# Fitting a nanobody to a beta propeller

The nanobody in this study covers a patch of loops and strands on a WD40-like beta propeller repeat protein from Flavobacteriaceae. The surface mixes aromatic side chains with charged and polar ones, and the binder meets it with all three CDR loops and part of its framework.

Target: MGSESNFKTKGSPFFSSNNNIIYLGNSFSERTGNGNWSEIKKLKAPFDSLPIMRLSVSDKGTYFFDEFKRDFTGDIRYSGLVNGKHEKPKKLNAKINTGRSFHPFIAPDESYLLFDSDREGGYGDSDIYISFRQQDGSWGDPINLGNKINTAAWEAAASITPDGKFLFFNRTVGEVPYENDDYKNVNIFWVDAEIIQGLRPKE

Starting nanobody: EVQLVESGGGLVQAGGSLGLSCSASGLPFSLFTVGWYRQAPGKQREFVARIRSSGSTDYADTVKGRFTISRDNAKNTVYLQMNSLKPEDTAVYYCSSLVTIYFYYWGQGTLVTVSS

Residues are numbered sequentially along each chain, without an antibody numbering scheme. Every structure, gain, loss and tie described here is computed rather than measured. Each variant is built on the working design, the best so far, and compared with it.

## CDR2 and the core of CDR3

The first variant combines R52K, L98N and I101L, and it ranks lower. In the starting nanobody, R52 forms a salt bridge with target D125, L98 rests on target W154, and I101 nestles among target W154, A156, N170, R171, T172 and V186. The variant has no reliable modelled pose, and the loss cannot be pinned on any one substitution.

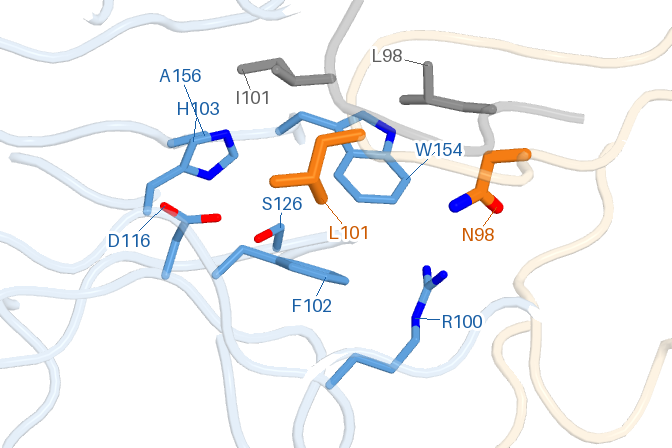
I101L and L98N near target H103, W154 and A156, with old side chains in gray, new ones in orange and target residues in blue. These views use one predicted model apiece and draw its polar contacts as dashes; the discussion ignores those that don't recur across predictions.

Y102D is predicted to bind worse. The binder's tyrosine lies against target K10 and V186 and hydrogen-bonds to target N170. Aspartate cannot be placed with confidence, but it is probably too short for either job.

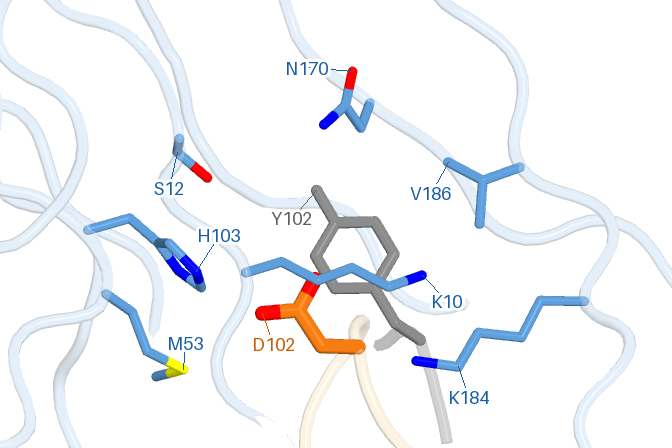
Y102D with target K10, N170 and V186.

With R52L, L98F and F103A together, the modelled interaction gets weaker and the pose becomes uncertain. Leucine cannot keep the salt bridge to target D125, and phenylalanine adds bulk beside target W154. Binder F103 only grazes target D182 to begin with.

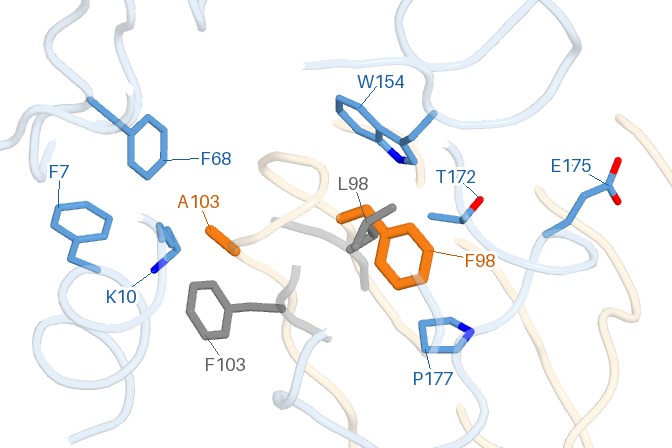
F103A and L98F with target K10, F68 and W154.

Y102F also ranks lower, with no dependable pose. It keeps the ring and removes only the hydroxyl, which suggests that the hydrogen bond to target N170 matters.

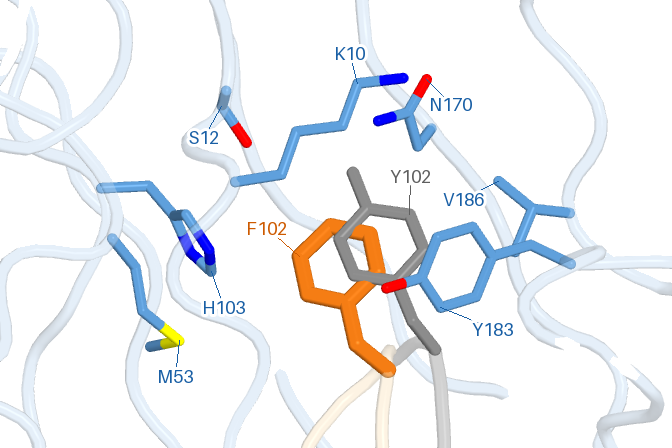
Y102F beside target K10, N170 and V186.

## CDR1 and the flanks of CDR3

The combination of P28R, F32D and Y105D is predicted to bind worse. Binder P28 and F32 both lean on target F72, with F32 also meeting target R100, while Y105 just brushes target F7. Charges may suit these aromatic neighbors poorly, though no trustworthy pose is available to show it.

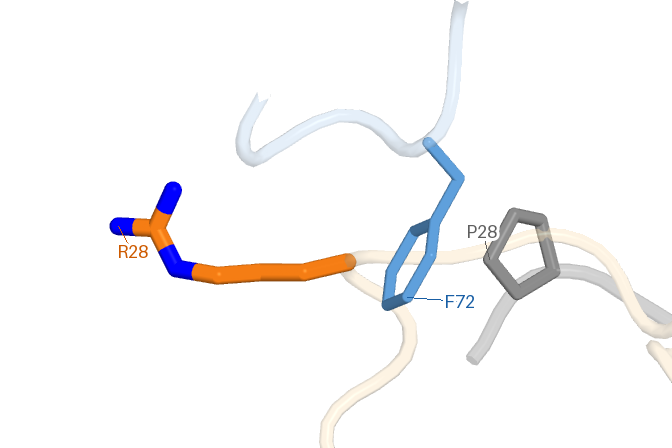
P28R near target F72, with the variant overlaid on the earlier design's pose.

Y105H alone weakens the modelled interaction and leaves the binder's placement in doubt. The tyrosine's faint contact with target F7 does not explain this.

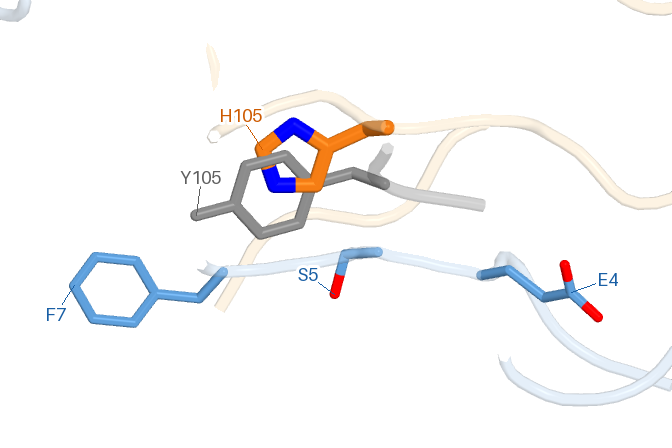
Y105H near target E4, S5 and F7.

Next come P28Q, F32S and Y102H, which together rank lower and yield no convincing pose. Polar side chains replace the binder's nonpolar ones against target F72, while the tyrosine bonded to target N170 is also lost. Either could be responsible.

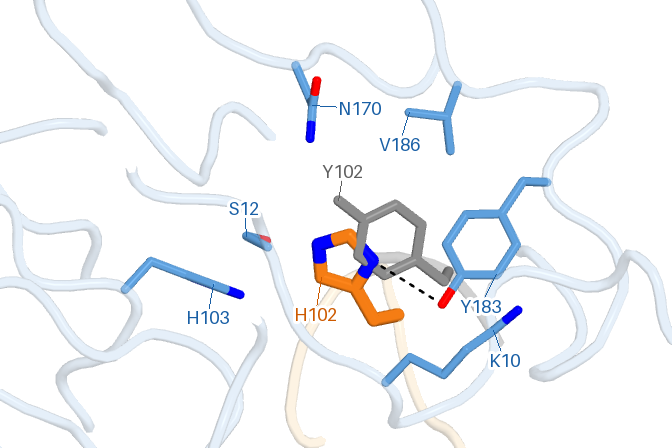
Y102H with target K10, H103 and N170.

T100L is predicted to bind worse. The binder's threonine sits against target F68, and a larger hydrophobic residue might seem a natural partner. Leucine may instead crowd the site, although its pose is too uncertain to tell.

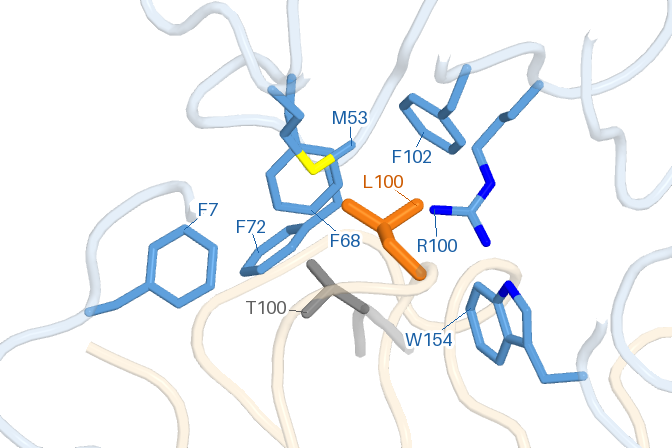
T100L among target M53, F68 and F72, overlaid on the earlier design's pose.

Y104R ranks about level with the working design and is not kept. The binder's tyrosine touches target P177 and N185. Arginine retains P177, gives up N185 and adds a hydrogen bond involving backbone with target D182, while binder Y37 and R45 lose touch with target V176. The gains and losses appear to cancel.

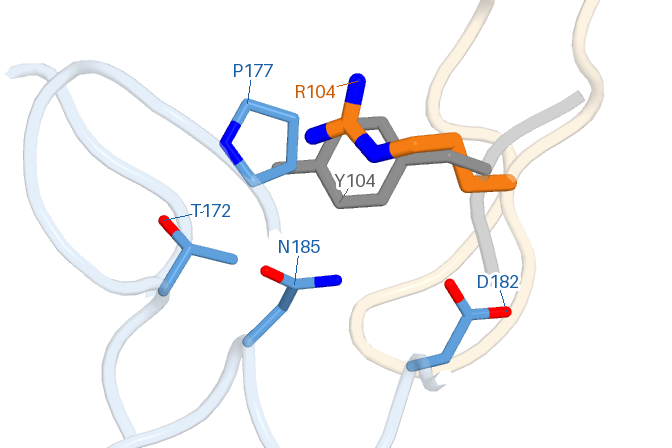
Y104R beside target P177, D182 and N185.

For L27V, R52K and Y105F, the modelled interaction is weaker and no pose is well supported. Each is conservative: a shorter side chain against target F72, a different cation for target D125, and a missing hydroxyl near target F7. Their separate effects are unknown.

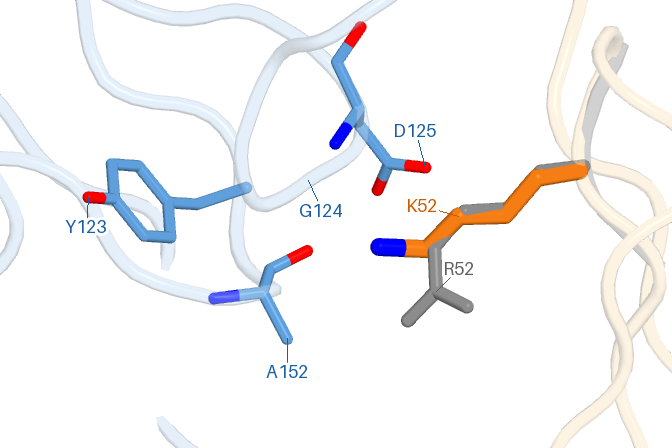
R52K near target D125 and A152, overlaid on the earlier design's pose.

## CDR3 beside target N170 and W154

On its own, Y102H ranks lower, again without a reliable pose. Histidine offers a ring and can hydrogen-bond, but it has less reach. Taken with the aspartate and phenylalanine results, this suggests the site needs both tyrosine's length and its polar tip.

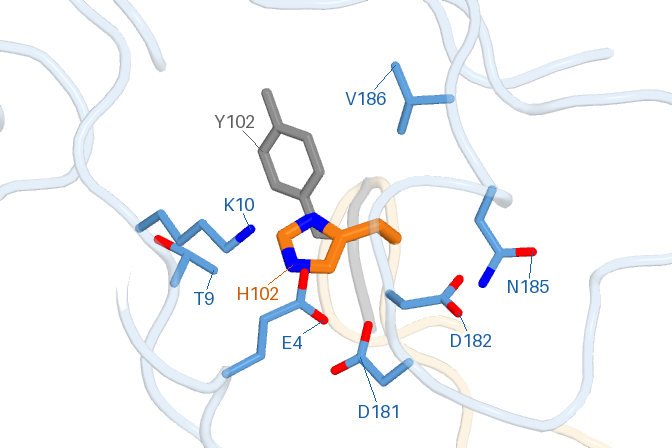
Y102H with target K10, D182 and V186.

L98F by itself is predicted to bind worse. The binder's leucine contacts target W154, and a bulkier, more rigid ring may not fit there. The uncertain pose leaves that as an inference.

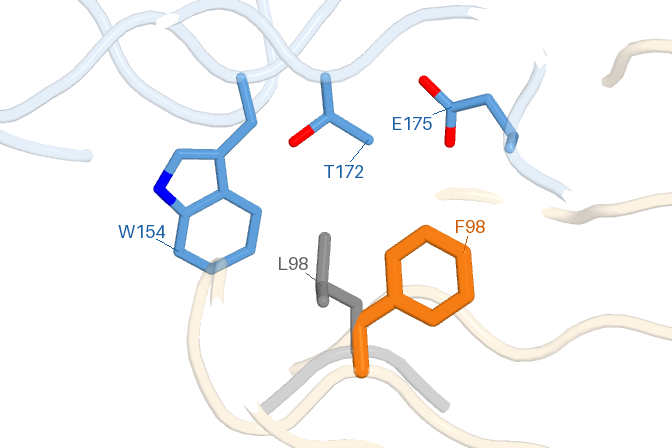
L98F near target W154, T172 and E175.

L98Q ranks far higher and becomes the working design. Glutamine still lies against target W154, and the contact changes occur elsewhere. Binder V2 gains a backbone hydrogen bond with target N6, binder Y102 reaches target D182, and binder F103 meets target K8. Meanwhile, binder P28, V99 and Y104 lose contact with target F72, F68 and N185, respectively.

A slender, flexible side chain with a polar end may let CDR3 settle better than leucine or phenylalanine does. The shorter asparagine appears only in combination, so its own effect remains open.

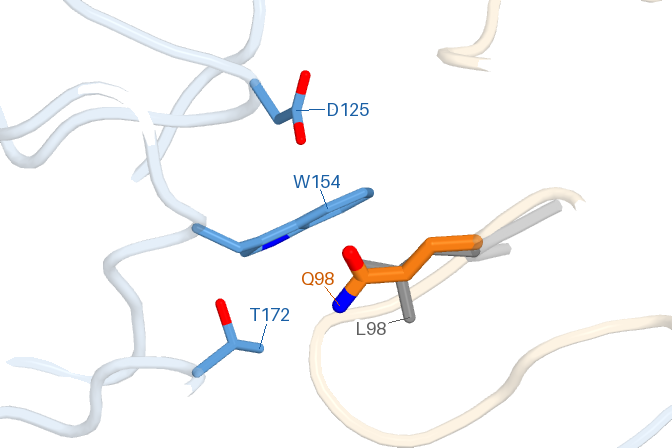
L98Q with target D125, W154 and T172.

## The acidic patches and the edge of the interface

With D58K added to the Q98 design, the modelled interaction gets far weaker, and the substitution is dropped. The binder's aspartate has no consistent target contact, whereas lysine forms a salt bridge with target E175, and binder V99 regains target F68. However, binder V2 and Y105 lose their hydrogen bonds to target N6. The new charge pair may shift the binder at the expense of those bonds.

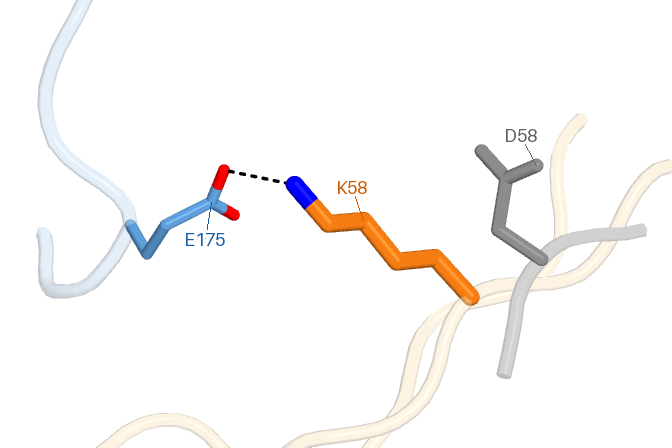
D58K beside target E175.

L31R, T33P and F103L, also made on the Q98 design, are together predicted to bind better and are carried forward. Binder position 31 stays peripheral: leucine grazes target D118, and arginine skims that residue along with target D71, F72, T73 and R100. Proline trades the hydrogen bond from binder T33 to target D125 for close contact with D125 and W154. Binder position 103 moves from target K8, T9 and K10 to target F68, a fitting partner for leucine.

Elsewhere, binder E1 meets target N6, and binder R52 regains its salt bridge to target D125 and hydrogen-bonds to the backbone of target A152. No variant isolates these substitutions, so the credit belongs to the set.

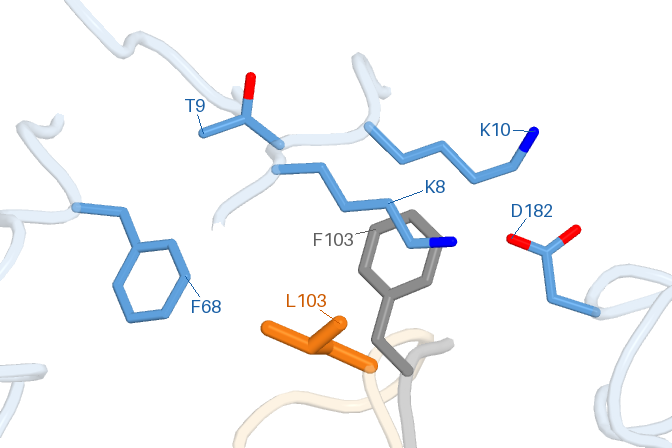
F103L with target K8, K10 and F68.

## What this target wants

The best design overall carries L31R, T33P, L98Q and F103L. It ranks far higher than the starting nanobody, and its interface is predicted with confidence.

Final nanobody: EVQLVESGGGLVQAGGSLGLSCSASGLPFSRFPVGWYRQAPGKQREFVARIRSSGSTDYADTVKGRFTISRDNAKNTVYLQMNSLKPEDTAVYYCSSQVTIYLYYWGQGTLVTVSS

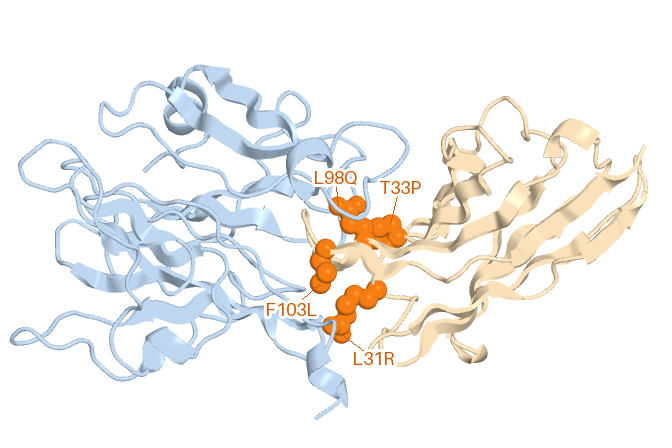
The final complex, with the target in pale blue, the binder in pale orange and side chains that differ from the start as orange spheres.

The predictions favor a closely fitted CDR3. In the binder, that means glutamine at 98 against target W154, compact V99 and T100 against target F68, and tyrosine at 102 to reach target N170. Binder I101 sits centrally, beside target W154, A156 and V186, though it is never changed alone.

Around this core, the best model places nonpolar binder L27 and F32 on target F72, P33 on target W154, and L103 on target F68. Binder R52 and R45 pair with target D125 and E179, framework aromatics cover target E175 to P177, and binder V2 and Y105 hydrogen-bond to target N6. Binder position 104 accepts tyrosine or arginine.

The predictions argue against phenylalanine at binder position 98, leucine at 100, histidine at 105 and any of the tested replacements for Y102. They also disfavor lysine at 58, where a new salt bridge comes with a much weaker modelled interaction overall.